How does a protein get a grip on a helical surface crowded with charge? At this site, glutamates and aspartates are interspersed with lysine, histidine and small residues. Water already solvates the charged groups well, so a binder must repay whatever it displaces with hydrogen bonds, ion pairs or close packing.

The target is an interleukin from the damselfish family, Pomacentridae: MEHFIRIAFWIFTLSGSLQAKSLSVMSDFRISLMRDYVECPNSTFYTPENVLDKCITTAVDCVMKELHGTANEECTDREGYINQALDAIDKIRKGGKMDKDHGLTDTDCACEKWRQTSFSEFLNKTNDLLEKINSN

The starting binder is a nanobody: QVKLEESGGGLVQAGGSLRLSCAASGSIPRIIEMGWFRQAPGKEREFVADIFWRSGYTYYADSVKGRFTIYRDNYKNTVYLQMNSLKPEDTAVYYCNARLKGERNYYWGQGTQVTVSS

Backbone model:
């Protein structure tokens, strides 16, 4: 009895760790595809960086907002890599790794307050944000 | 260039509803995003809701989710903000904004006052 409980606990924790690594690999791969194949030469993006824990949920929403809007409207993306990346990021969001901080969101987390950067730098900082989330 | 004109503000009792309108004129084909911000006295302007033209994707501040709905009328070049279950803390000047393709600066309307009495 005790061994089955301990084994089930280890299987449960290991299964969660493998899922987190899978989501991290998927998001990193999708970002690398955008970096290589999506062209945004004249666009700038509000870029969350050095994101405080209270702003993590809002920062991810800001990234998704920029990908849904600015990137889809202004970039050349023949293979649909932007939408693939959005799907991957949405799975991270829905996977329960981010507790919603409802009612405590600071106006300092607002998307338009972040520095505007190139698409390449936006992707790099987005990867940093997702790695921060996945390492928790 | 785009010009934005808000309307629909007013005085309403708590629990009531209002619908704000923002009519756009000028460079309409270049619009990629329209949205609403609000500013209460002594506070910074804060995000309320946003809509993207091609995808129809909407995004809301947590404080208004489930109570406010943003939508557009493609034929009238107008964005609406339906505000339900209004609270005194929703009292503010509401500003419509828009962003054009290839530009990062937002165009802003003059604002419309919403006052929610207890």

Every structure and every effect described here is computed, not measured. Residues are numbered sequentially along each chain, not by an antibody scheme. All mutations are in the binder, and each design is made from, and compared with, the best so far, called the parent.

What happens to affinity for the target when Ile32Tyr + Tyr57Asn is introduced?

Prediction: Affinity falls. In the parent, Ile32 of CDR1 rests against target Glu73, and Tyr57 of CDR2 against target His68. One position gains a ring while the other loses one. The variant cannot be placed reliably, so either change could be responsible.

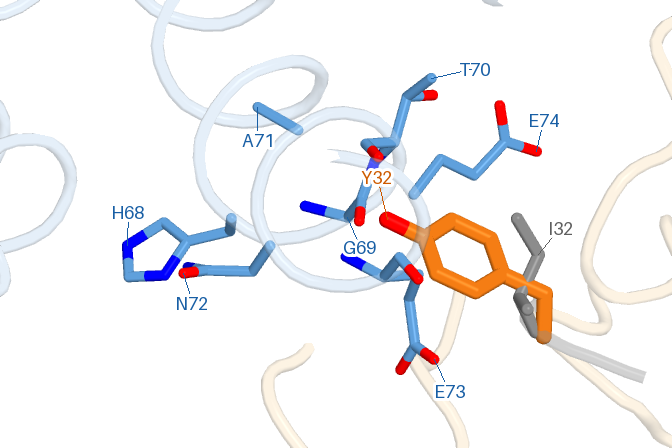
Ile32Tyr, overlaid on the parent's pose near target Glu73, with the old side chain gray, the new one orange and target residues blue. Only one of the repeated predictions is pictured each time, with dashes for its possible hydrogen bonds; the text follows the consensus of the predictions, so the two can differ.

What does Phe52Pro + Tyr57His do to binding?

Prediction: It weakens binding. Phe52, in CDR2, lies over target Lys65 and Gly69, where glycine's lack of a side chain lets a ring approach the helix. Proline offers less surface and constrains the backbone, while histidine shrinks the ring at 57. No dependable pose emerges to separate these effects.

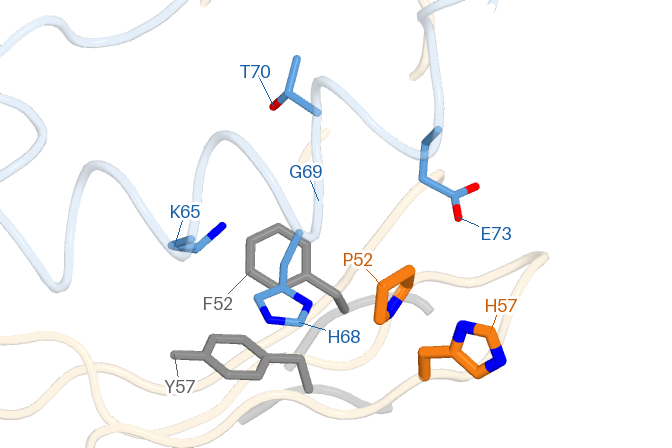
Phe52Pro + Tyr57His beside target Lys65, His68 and Gly69.

Would you expect Phe52Lys + Leu100Met to loosen this binder's hold?

Prediction: Yes, it loosens greatly. Leu100, in CDR3, only grazes target Glu74, which makes position 52 the likelier culprit. Lysine there would replace a flat ring with a positive charge beside target Lys65, although the new arrangement is unresolved.

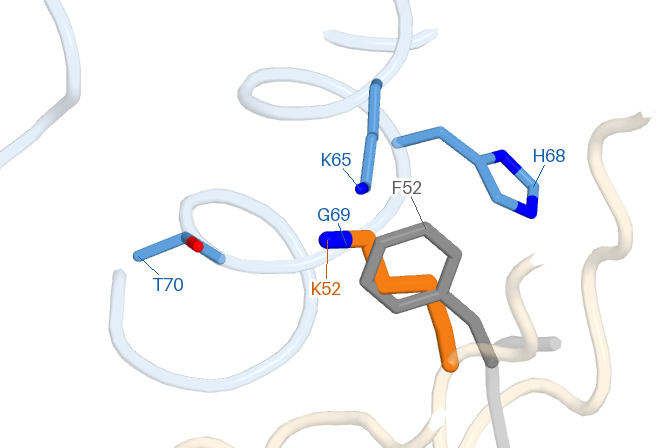
Phe52Lys near target Lys65 and Gly69.

Following Phe52Leu + Tyr57Glu, how does the binder compare with the parent?

Prediction: It binds far worse, with no trustworthy pose. Leucine keeps position 52 hydrophobic, but both rings that lay along target Lys65, His68 and Gly69 are gone. Glutamate also brings negative charge toward an already acidic surface.

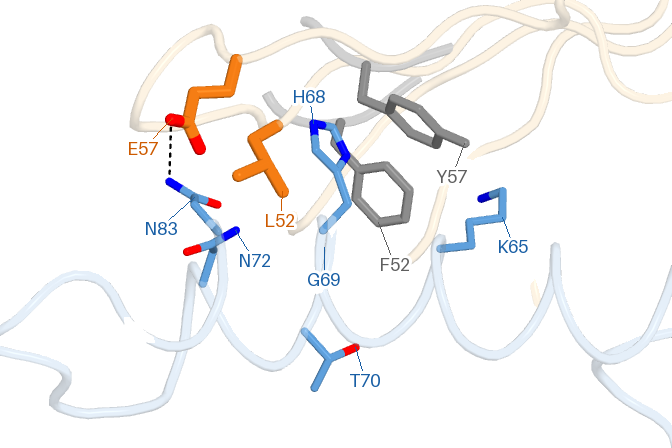
Phe52Leu + Tyr57Glu with target Lys65, His68 and Gly69.

What happens to affinity with Tyr57Asp + Tyr106Phe?

Prediction: Affinity falls sharply. Tyr106, in CDR3, leans on target Tyr46, and phenylalanine preserves its ring. Aspartate is the more drastic change, plausibly too short and polar to cover target His68, but there is no reliable structure to confirm this.

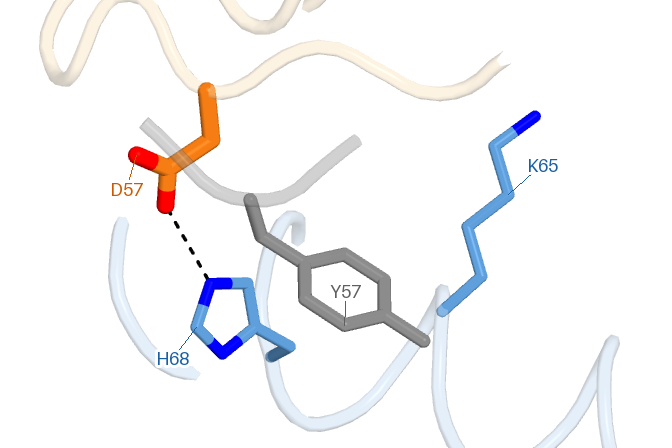
Tyr57Asp near target His68 and Lys65.

What does Phe52Met + Arg99Phe do to binding?

Prediction: It weakens binding substantially. Arg99, in CDR3, hydrogen-bonds to target Thr70, which a phenylalanine side chain cannot do. Methionine meanwhile trades the rigid ring over target Gly69 for a flexible chain. Either loss could explain why the binder finds no clear placement.

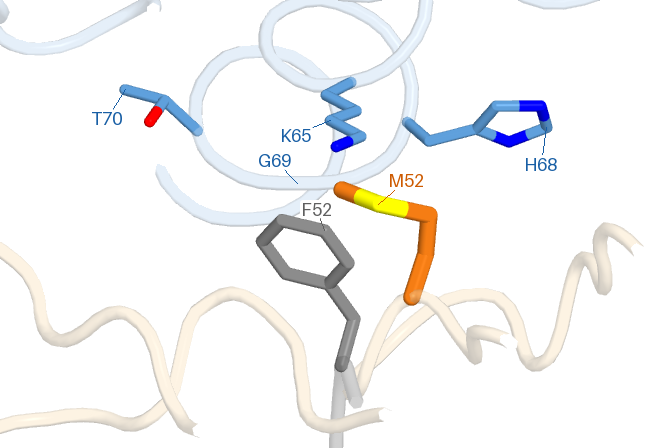
Phe52Met beside target Lys65, Gly69 and Thr70.

Would you expect Phe52Trp + Tyr59Trp to loosen the hold?

Prediction: Yes, by a wide margin. Tyr59, in CDR2, sits against target Asp61 and Lys65, and Phe52 shares that lysine. Both positions stay aromatic, yet the pose becomes uncertain. Perhaps the larger rings crowd this stretch of helix.

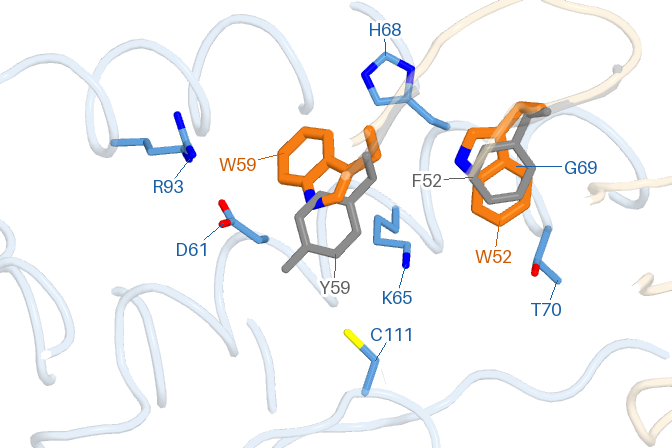
Phe52Trp + Tyr59Trp around target Asp61, Lys65 and Gly69.

Following Ile32Tyr + Phe52Tyr, how does the binder compare with the parent?

Prediction: It binds much worse. Position 52, over target Gly69, gains only a hydroxyl, while position 32, against target Glu73, gains a whole ring. With no credible pose, crowding at 32 and burial of a polar group at 52 both remain possible.

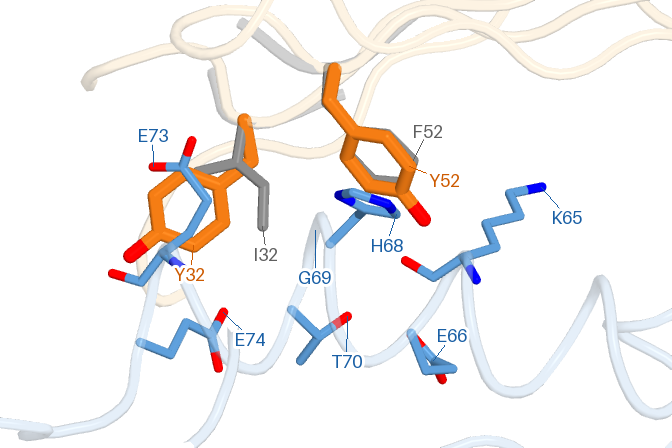
Phe52Tyr + Ile32Tyr, overlaid on the parent's pose near target Lys65, Gly69 and Glu73.

What happens to affinity when Ile32Tyr + Gly102His is introduced?

Prediction: Affinity drops steeply, and the binder's position is again unclear. Gly102, in CDR3, hydrogen-bonds through its backbone to target Glu74, so both mutations add bulk near neighboring glutamates. Ile32Tyr has now accompanied losses with three different partners, suggesting that it fits poorly.

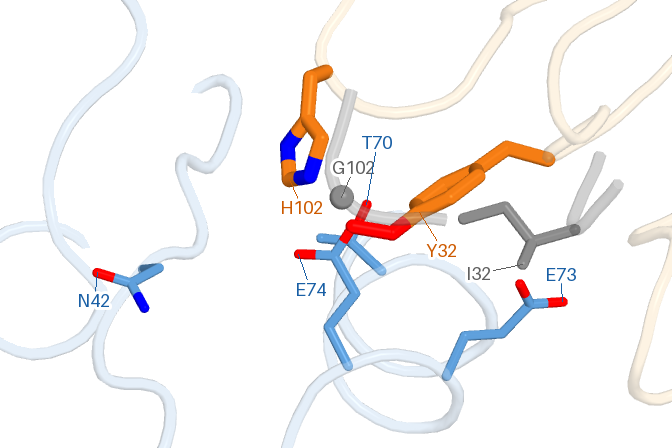
Ile32Tyr + Gly102His near target Glu73 and Glu74.

What does Glu33Ala + Arg54Lys do to binding?

Prediction: Nothing notable; binding holds steady. Alanine removes the CDR1 salt bridge to target Lys65. In CDR2, Lys54 keeps arginine's packing and backbone hydrogen bond with target Glu73, but loses the bond to target Asn72. The backbones of binder Trp53 and Ser55 now also bond to that glutamate, perhaps compensating. The parent stays.

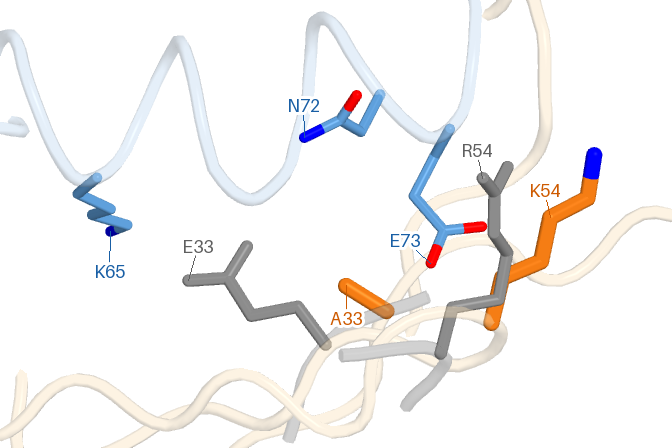
Arg54Lys + Glu33Ala with target Lys65, Asn72 and Glu73.

Would you expect Arg54Lys + Gly102His to loosen the hold?

Prediction: No, it tightens it. This time Lys54 retains the hydrogen bonds to target Asn72 and Glu73, and packs against both residues. His102 keeps glycine's backbone bond to target Glu74 and adds packing against it. Closer coverage of this patch may outweigh a new like-charge approach between binder Asp62 and target Asp101.

Neither mutation is tested alone, but histidine can evidently fit at 102, which deepens suspicion of Ile32Tyr. Both mutations are carried forward in the new parent.

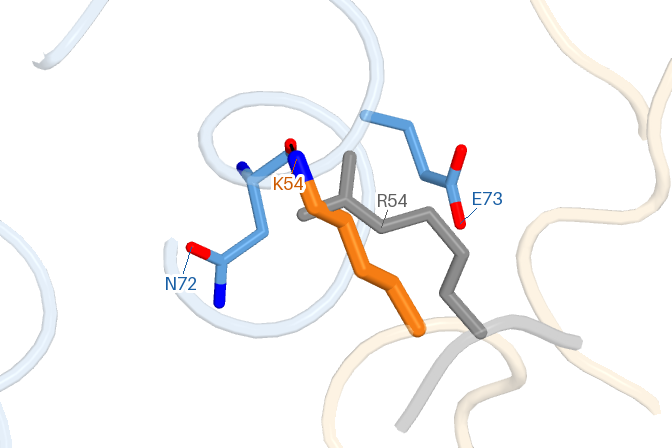
Arg54Lys beside target Asn72 and Glu73.

Following Arg99Ile + Arg104Glu, how does the binder compare with this parent?

Prediction: It binds far worse. In the parent, Arg99 forms a salt bridge with target Glu66 and a hydrogen bond with target Thr70. Arg104, also in CDR3, contacts target Tyr46 and Gln116. Removing one positive charge and reversing another probably suits this acidic region badly, though no firm pose shows how.

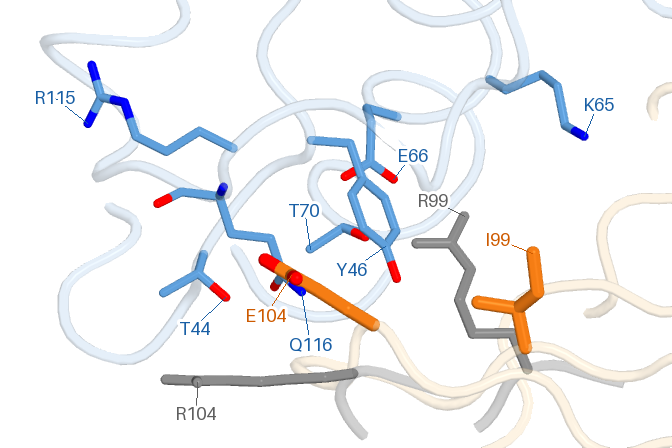
Arg104Glu + Arg99Ile, overlaid on the parent's pose near target Tyr46, Glu66, Thr70 and Gln116.

What happens to affinity with Lys54Ile + Tyr57Gly?

Prediction: Affinity falls a long way. Isoleucine cannot supply lysine's side-chain hydrogen bond to the backbone of target Asn72, and glycine leaves nothing to cover target His68. CDR2 thus risks losing both polar and packing contacts, and the model offers no convincing alternative placement.

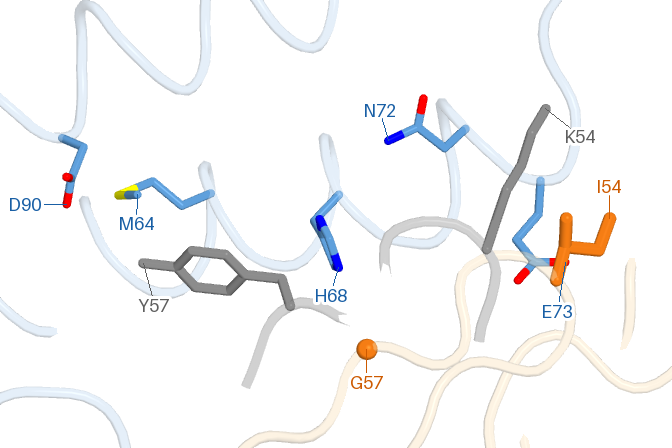
Lys54Ile + Tyr57Gly near target His68, Asn72 and Glu73.

What does Trp53Ser + Ser55Thr do to binding?

Prediction: It strengthens binding. In CDR2, Trp53 only brushes target Glu73, as does the much smaller serine. Thr55 preserves the hydrogen bond to target His68 and adds packing, presumably through its extra methyl group.

Farther away, binder Arg104 gains a salt bridge with target Glu66 and packing against target Tyr46. Other contacts disappear, including the salt bridge from binder Arg30 to target Glu73. The gain may therefore reflect a wider resettling, and neither mutation can claim it alone. This design becomes the parent.

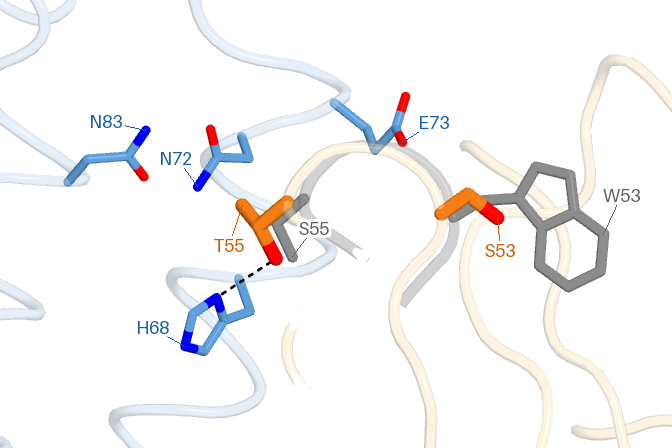
Ser55Thr + Trp53Ser with target His68, Asn72 and Glu73.

Would you expect Phe52Tyr + Lys101Arg to loosen the hold?

Prediction: Yes, it loosens. Tyr52 gains a hydrogen bond to target Lys65 but gives up phenylalanine's contact with target His68. In CDR3, Arg101 retains lysine's bond to the backbone of target Glu73 but no longer packs against target Glu74. The added hydrogen bond apparently does not repay the lost packing.

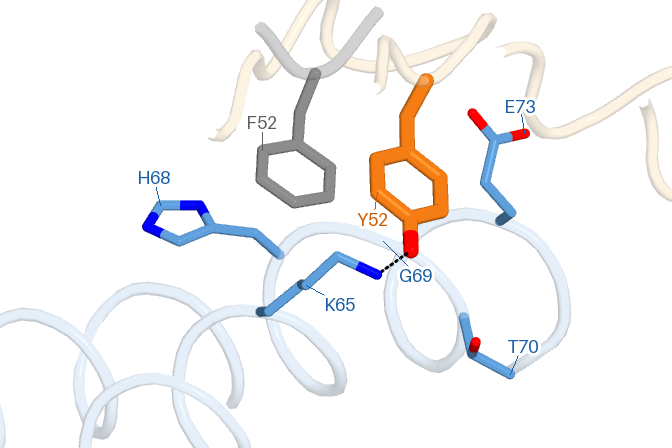
Phe52Tyr beside target Lys65, His68 and Gly69.

Following Lys101Arg + His102Gly, how does the binder compare with the parent?

Prediction: It binds worse. Arg101 exchanges the bond to the backbone of target Glu73 for a salt bridge with that residue, and here still packs against target Glu74. Gly102 keeps its backbone bond to that second glutamate but loses histidine's packing and side-chain hydrogen bond. This fits a useful role for His102, although Lys101Arg appears in the previous loss too and may share the blame.

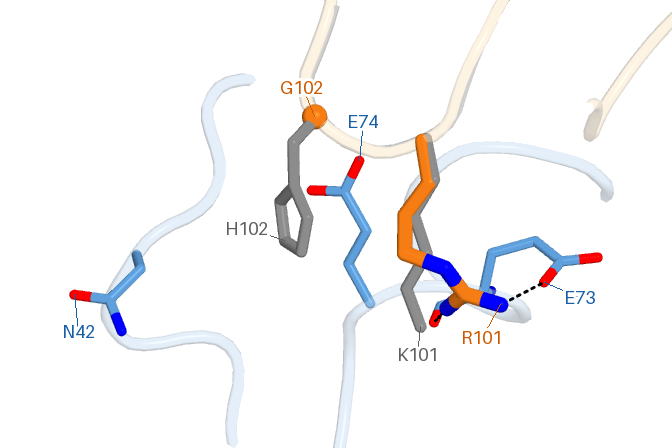
Lys101Arg + His102Gly near target Glu73 and Glu74.

The best design overall carries Trp53Ser + Arg54Lys + Ser55Thr + Gly102His. It is predicted to bind far better than the starting nanobody, with moderate confidence in the modelled interface.

Its sequence is: QVKLEESGGGLVQAGGSLRLSCAASGSIPRIIEMGWFRQAPGKEREFVADIFSKTGYTYYADSVKGRFTIYRDNYKNTVYLQMNSLKPEDTAVYYCNARLKHERNYYWGQGTQVTVSS

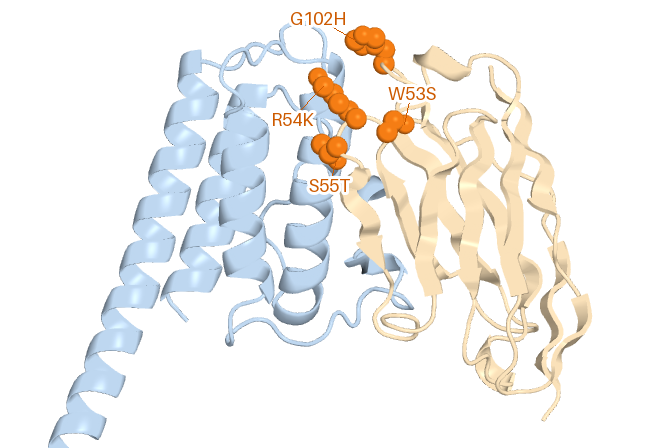
The final complex, with the target pale blue, the binder pale orange and the side chains that differ from the start shown as orange spheres.

So what does this target want from a binder? Because the mutations come in pairs, individual preferences remain inferences. Along the helix bearing target Asp61, Lys65, His68 and Gly69, the predictions favor keeping the binder's aromatic residues: Phe52, Tyr57 and Tyr59. Every design that replaces one of them fares worse. Beside them, binder Asp50 pairs with target Lys65, and a small serine at 53 goes well with a threonine at 55 that both bonds to and packs against target His68.

Around target Glu66, Thr70 and Asn72 through Glu74, the predictions favor hydrogen-bond donors that can also pack, most of them positively charged: the binder's Lys54, Arg99, Lys101, His102 and Arg104. A compact isoleucine at 32 suits its place against target Glu73.

The changes to avoid, on these predictions, are tyrosine at 32, small or acidic residues at 57, hydrophobic replacements at 54 or 99, and charge reversal at 104. A new hydrogen bond or salt bridge also deserves caution when existing packing is lost along with it.